Side-chain recognition between a minibinder and an S-locus glycoprotein-like target

The target was an S-locus-specific glycoprotein S13-like protein from Fagales, possibly a single domain of it. Its site spanned strands, loops and a little helix, mixing aromatic and aliphatic side chains with polar and charged ones.

Target sequence: MQLNHSQMNRPLSPPAKFFELGFFDPGNSKWYLGIWYKKIPVKTVVWVANKDNPLSNSSSGTFKISDRGNIVVVDGVGSVLWSSKQTQEVVNPVVQLLDSGNLVVRETSEIDPEKHLWQSFDYPTDTLLPDMKMGSNFDSRFDWNLTSWKSSEDPSTGDYSFKLDVHGFLEIFLLKNQEPKYRKWRL

Starting minibinder, 67 residues: MWMILVEVLDDDDDVLYRFKIIFDDDDADDAILKLKGFFENLRPRRVRLVRVDLDSGEEAVIAEVDE

Here is the predicted structure of the unmutated complex.
Amino acid sequence: MQLNHSQMNRPLSPPAKFFELGFFDPGNSKWYLGIWYKKIPVKTVVWVANKDNPLSNSSSGTFKISDRGNIVVVDGVGSVLWSSKQTQEVVNPVVQLLDSGNLVVRETSEIDPEKHLWQSFDYPTDTLLPDMKMGSNFDSRFDWNLTSWKSSEDPSTGDYSFKLDVHGFLEIFLLKNQEPKYRKWRL
Amino acid sequence: MWMILVEVLDDDDDVLYRFKIIFDDDDADDAILKLKGFFENLRPRRVRLVRVDLDSGEEAVIAEVDE
Repeated sequence: MQLNHSQMNRPLSPPAKFFELGFFDPGNSKWYLGIWYKKIPVKTVVWVANKDNPLSNSSSGTFKISDRGNIVVVDGVGSVLWSSKQTQEVVNPVVQLLDSGNLVVRETSEIDPEKHLWQSFDYPTDTLLPDMKMGSNFDSRFDWNLTSWKSSEDPSTGDYSFKLDVHGFLEIFLLKNQEPKYRKWRL
Repeated sequence: MWMILVEVLDDDDDVLYRFKIIFDDDDADDAILKLKGFFENLRPRRVRLVRVDLDSGEEAVIAEVDE
């Protein structure tokens, strides 16, 4: 499935109940692929794909599945601005926005959406959603790391991170420019 | 539906940055208590917690942590 800027008023997969995936301009005349709450009066963007590699205002952006089965954001001249990073080729990929707000890539033959090859929940931006597993999976090797926007109109990587480290100790850090400014005691 | 903003403040109490934590309605009170206890024990410099009703946009400061 291939969508461009003019086609992104329509979801890529069956519509999620509470979330929409599409291209948006946060007010800086640049375009990003993001996920936001559907039907909430205050627009609340919860995930941004190409946050550090925006589309220009004059370009037609495309969200599509690559030949390797990765999902990609491509600009009007064919440059890949962002890609899901999975190590395996996906033979018959499906991309789906789940009702939780999780964007997943899985094999078409895999009917369990929790058995995905890639998920956006592993790459958060500034928002923690209810179904993201924070600290509840001690066998997991994932740390959750929220990163601020640079400003309210610029989703590029900001100066602050809110980090949850679950390995050995449950610790939370607030960092400025990747340097710890505050440190939480172990929970 | 509720959102907690984790706001990082500068020395003049202006908001520099925000992080968003969103909860299902039936978990909001428990999550708010856990976050308040967490940040009050953390003692981070210049962090504020704000509860936002996503339907109305109304905001209320629920904790402010200062070193």

All structures and outcomes described here were computed predictions, untested by experiment. Each design was made by changing the template, meaning the best binder so far.

The first design carried F39→Q + R45→Q. In the binder's helix, F39 had touched target F162, while R45, in a loop, had rested against target Y182. The predicted interaction was essentially unaffected, and the template stayed. Q39 made no lasting contact, but Q45 hydrogen-bonded to target Y160, which may have helped offset the lost packing.

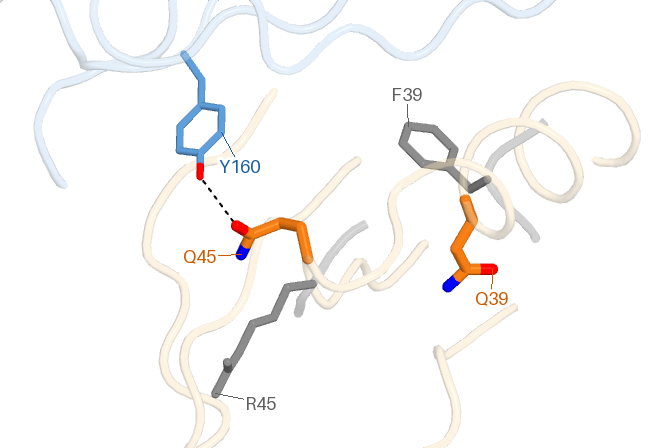
F39→Q + R45→Q near target Y160, with the old binder laid onto the new pose, old side chains gray, new ones orange and the target blue. Dashes in these pictures mark polar contacts in a single prediction; only those that persist from model to model count as bonds in the text.

Next came V8→F + I22→F. V8, on the binder's first strand, had met target Y160 and L174; I22, on the second, had met Y37, T127, L129 and P130. Modelled binding showed a gain, and this design became the template. F22 kept those partners and its backbone hydrogen bond to target L128, and also reached target F19 and V46, whereas F8 retained only L174. Fuller coverage of the largely nonpolar patch around position 22 was a plausible reason, though neither change was tried alone.

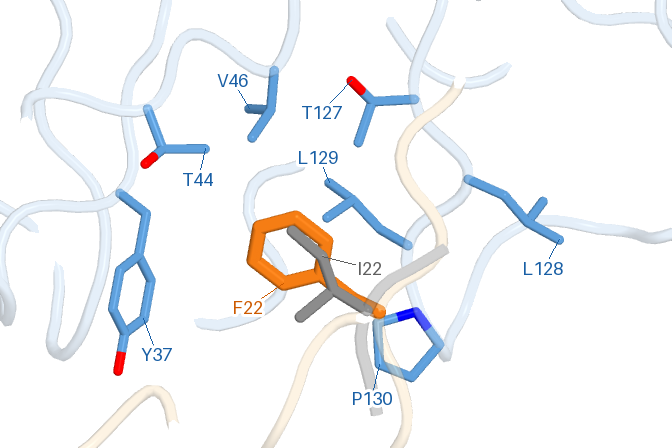
I22→F among target Y37, V46, T127, L129 and P130.

I21→V + F22→V altered neighbors on the second strand, where I21 had contacted target L128 and F162, and F22 the patch around Y37. The pair lowered predicted affinity and was dropped. V21 no longer reached F162, and V22 lost target F19, V46 and T127. Valine suits strands, and the backbone bond survived, so the cost probably lay in shorter side-chain reach.

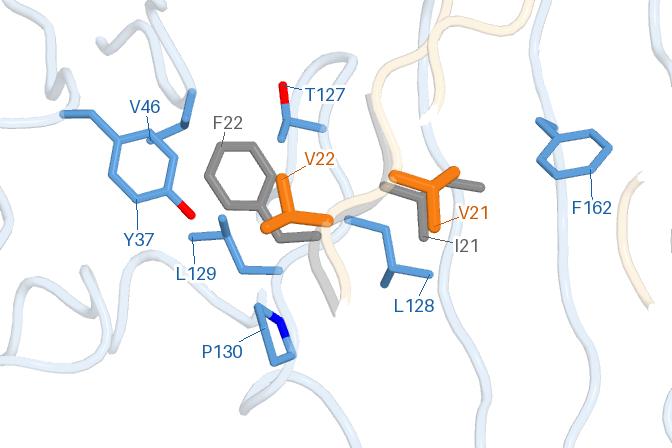
I21→V + F22→V beside target Y37, V46, L128 and F162.

In F19→I + D53→E, binder F19 had lain against target D126, L146, T147, S148, Y160, S161 and F162, while D53, on the third strand, had only grazed I40. The computed interaction suffered, and the template stood. I19 kept just L146 and F162, and E53 had no persistent partner. A branched aliphatic group apparently could not cover the surface that a flat ring had spanned.

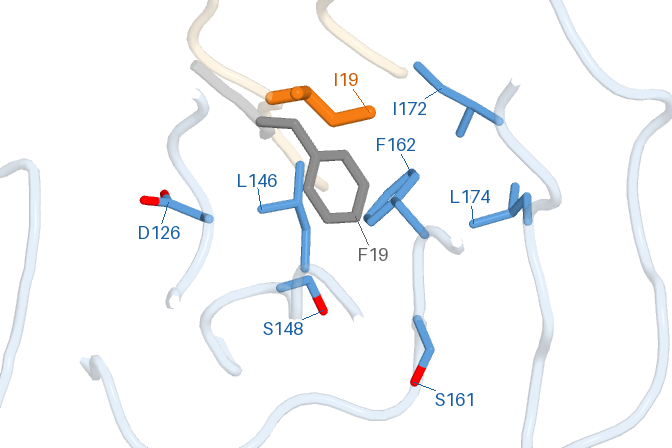
F19→I with target D126, L146, S148, S161 and F162.

K34→Y replaced a helix lysine that had brushed target L187. Predicted binding was about level with the template, so the change was not kept. The tyrosine settled against target L170 and L187, but these contacts seemed to add little.

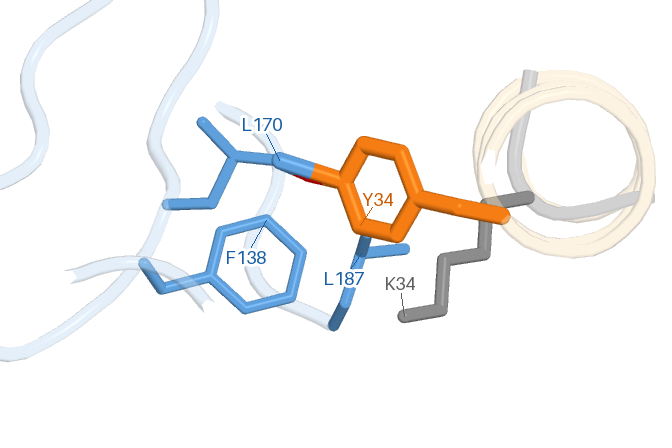
K34→Y near target F138, L170 and L187.

I21→R + F22→M returned to the strand residues that had touched target L128 and F162, and the Y37 patch, respectively. The changes reduced expected affinity and were set aside. The binder shifted its pose, with R21 hydrogen-bonding to the backbone of target L128 and L129 but leaving F162. M22 picked up target T44 and lost F19, V46 and T127. The new hydrogen bonds apparently did not repay the lost packing and the cost of ordering two flexible chains.

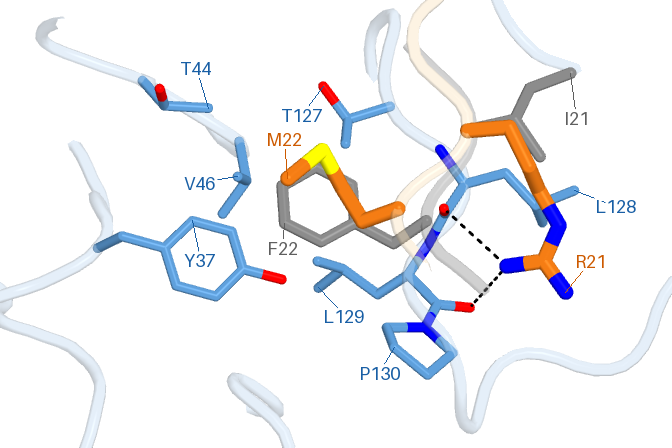
I21→R + F22→M with target Y37, T44, L128 and L129.

F38→H changed a helix residue that had leaned on target F162, I172, W185 and L187. The modelled interaction was much the same, and the template was retained. Histidine made only glancing contact with target F169, L170 and L187. The contacts did not explain why this was tolerated.

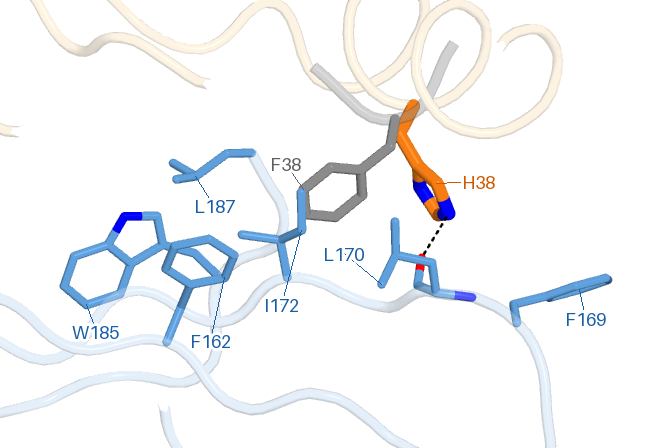
F38→H among target F162, I172, W185 and L187.

Y17→E + F38→L changed that same phenylalanine together with Y17, a second-strand residue lying against target S148 and Y160. The result was a large loss in predicted binding, and neither change was kept. E17 hydrogen-bonded to S148 and the backbone of target D159, but brought its negative charge close to that aspartate's own. L38 touched only target W185. Charge repulsion was a likely cause, perhaps compounded by thinner packing from the helix.

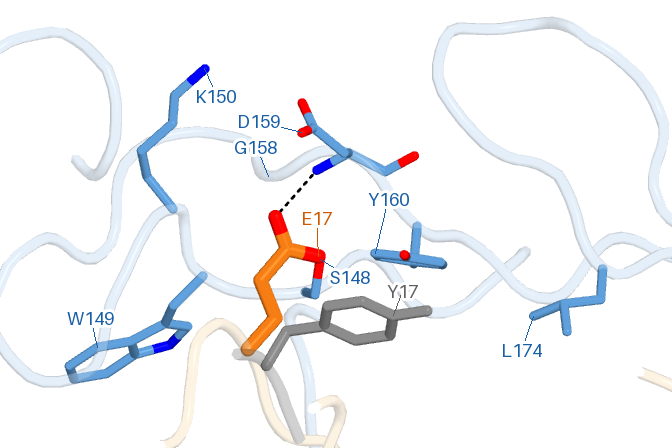
Y17→E beside target S148, D159 and Y160.

Y17→Q, made alone, again replaced the tyrosine beside target S148 and Y160. It raised predicted affinity and entered the template. Q17 hydrogen-bonded to target S148 and D159 and to the backbone of K150 and D159, while fitting against W149, G158 and Y160. Glutamine has glutamate's reach but is neutral and can donate as well as accept hydrogen bonds, which probably suited these loops better than either the acid or the ring.

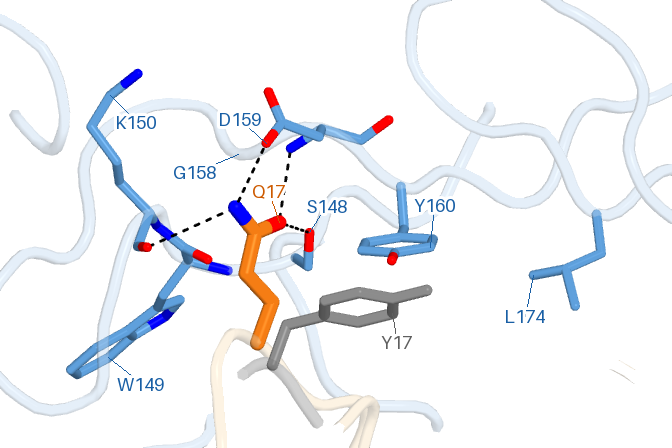
Y17→Q with target S148, W149, K150, G158 and D159.

In I21→Q + L54→A, I21 had contacted target L128, and the loop residue L54 had met target Y37 through packing and a backbone hydrogen bond. The predicted interaction weakened, leaving the template in place. Both new residues kept those contacts, although binder F22 lost target F19. Reduced nonpolar surface may have mattered, but the contacts gave no clear explanation.

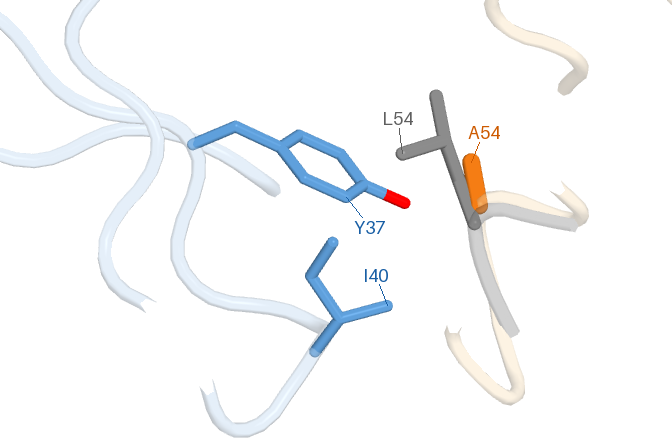
L54→A near target Y37 and I40.

K34→Y + N41→E changed two helix residues that had no stable partner in this template. Computed binding improved, and both were carried forward. Y34 lay against target I172 and R186, E41 formed a salt bridge with target K184, and binder F38 gained contact with target F162. Since K34→Y had been neutral in an earlier template, the salt bridge may have supplied the gain, or the two changes may have seated the helix together.

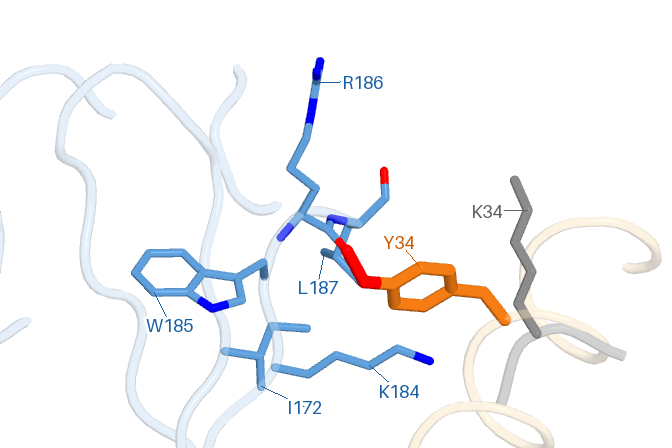
K34→Y among target I172, K184 and R186.

F38→H was then made in the new template, where F38 touched target F162, I172 and K184. Here it lowered predicted affinity and was discarded. H38 rested on target W185 instead, and the salt bridge from binder E41 disappeared. The phenylalanine seemed now to support the helix's position against K184, which would explain why a once-tolerated change had become costly.

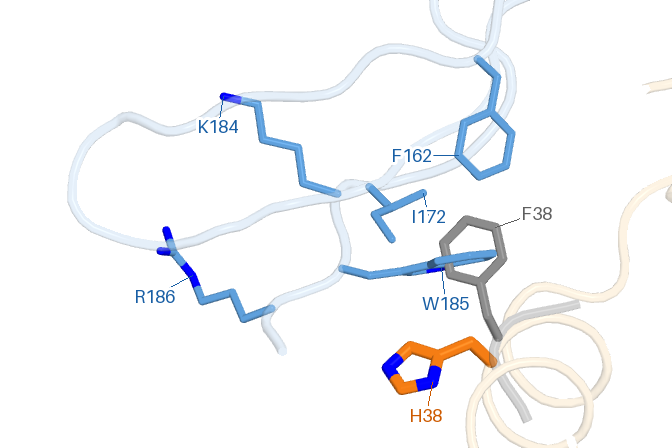
F38→H with target F162, I172, K184 and W185.

F38→H + R43→P combined replacement of that ring with a change at a loop arginine that had skimmed target Y182. The modelled interaction suffered, and the template held. P43 contacted target R183, but H38 again met only W185, and the E41 salt bridge was lost. The proline apparently did not compensate for the histidine.

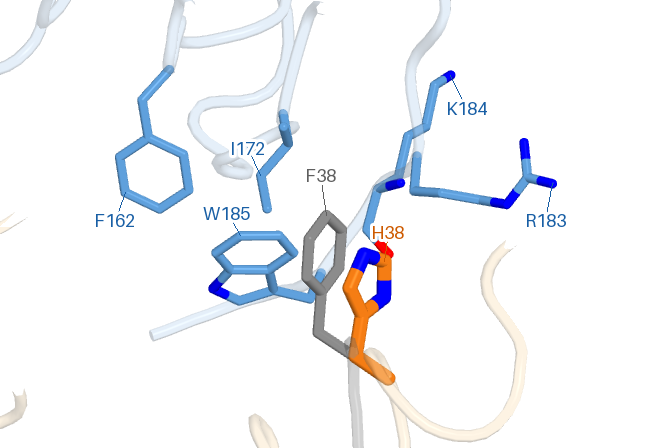
F38→H near target F162, I172, R183, K184 and W185.

Before I21→V + Y34→R, I21 had touched target L128, and Y34 target I172 and R186. Predicted binding fell below that of the template, which was kept. V21 still met L128, but R34 merely grazed target L187, and binder F38 lost F162. Arginine was plausibly a poor substitute for a ring between a nonpolar residue and another arginine, though the valine may have shared the blame.

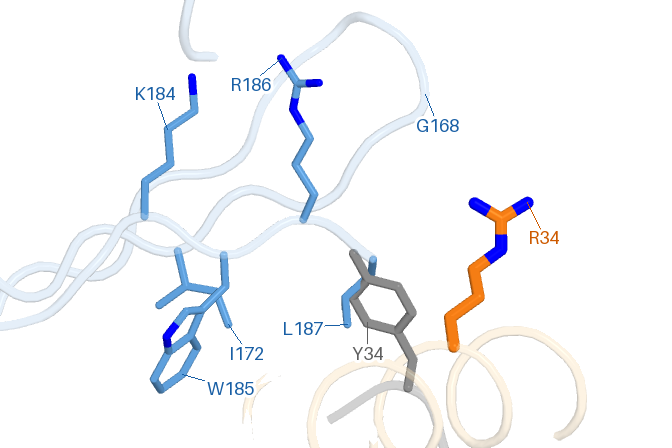
Y34→R beside target I172, R186 and L187.

In F38→H + D55→E, the ring against target F162, I172 and K184 was changed along with a loop aspartate in faint contact with target Y37, K39 and I40. The pair reduced expected affinity and was not adopted. H38 touched and hydrogen-bonded to target W185, while E55 stayed loosely near K39 and I40. The E41 salt bridge vanished once more, suggesting that a hydrogen bond could not replace the arrangement the phenylalanine supported.

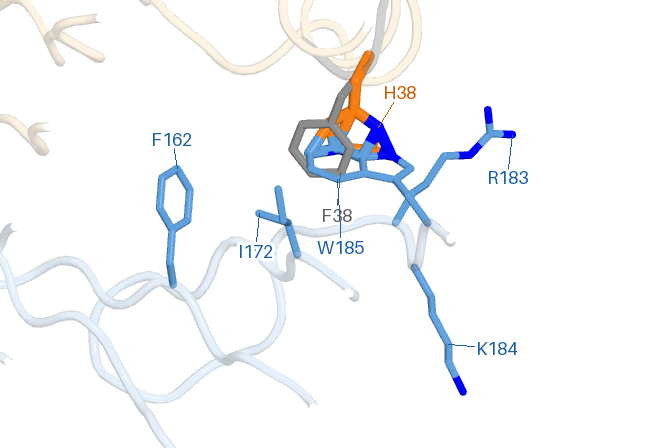
F38→H shown against target F162, I172, K184 and W185.

L54→Y replaced the loop leucine that had rested on target Y37 and made a backbone hydrogen bond to it. The predicted interaction suffered greatly, and leucine was retained. Y54 lay against target I40, having lost both links to Y37. Binder M1, M3 and F38 also lost contact with target F18, T44 and F162, respectively, so the bulkier ring probably disturbed the fit well beyond its own loop.

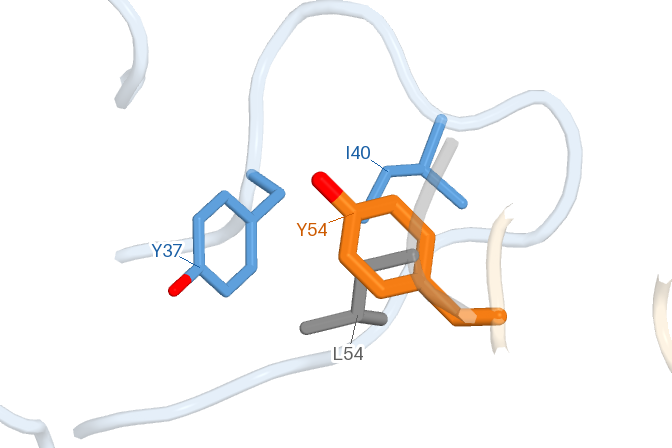
L54→Y beside target Y37 and I40.

The best design overall carried V8→F + Y17→Q + I22→F + K34→Y + N41→E. Its predicted binding was far better than that of the starting binder, and its interface was modelled with confidence.

Final sequence: MWMILVEFLDDDDDVLQRFKIFFDDDDADDAILYLKGFFEELRPRRVRLVRVDLDSGEEAVIAEVDE

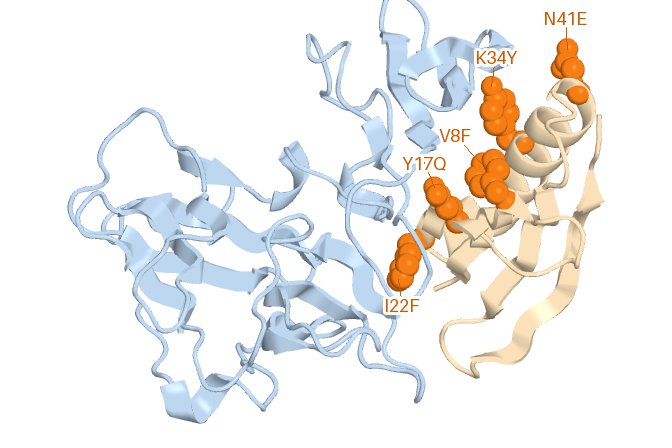
The whole final complex, with the target pale blue, the binder pale orange and side chains that differ from the start as orange spheres.

The predictions favored a binder whose second strand paired with the target's backbone, through K20 to target D126 and L128 and through F22 to L128, with K20 adding a salt bridge to D126. Along that strand they favored a neutral amide at 17 for the target loops bearing S148 and D159, phenylalanine at 19 across target L146, Y160 and F162, isoleucine at 21 against L128, and phenylalanine at 22 over Y37, V46 and P130. The preferences at 19, 21 and 22 rested on paired changes only. On the helix, the favored combination was aromatic rings at 34 and 38 around target I172 with an acid at 41 facing K184, and in the loop, leucine at 54 against target Y37.

The same predictions argued against an acid at binder position 17 beside target D159, smaller or more flexible replacements for the strand's nonpolar residues, arginine at 34, histidine at 38 once Y34 and E41 were present, and a bulky tyrosine at 54.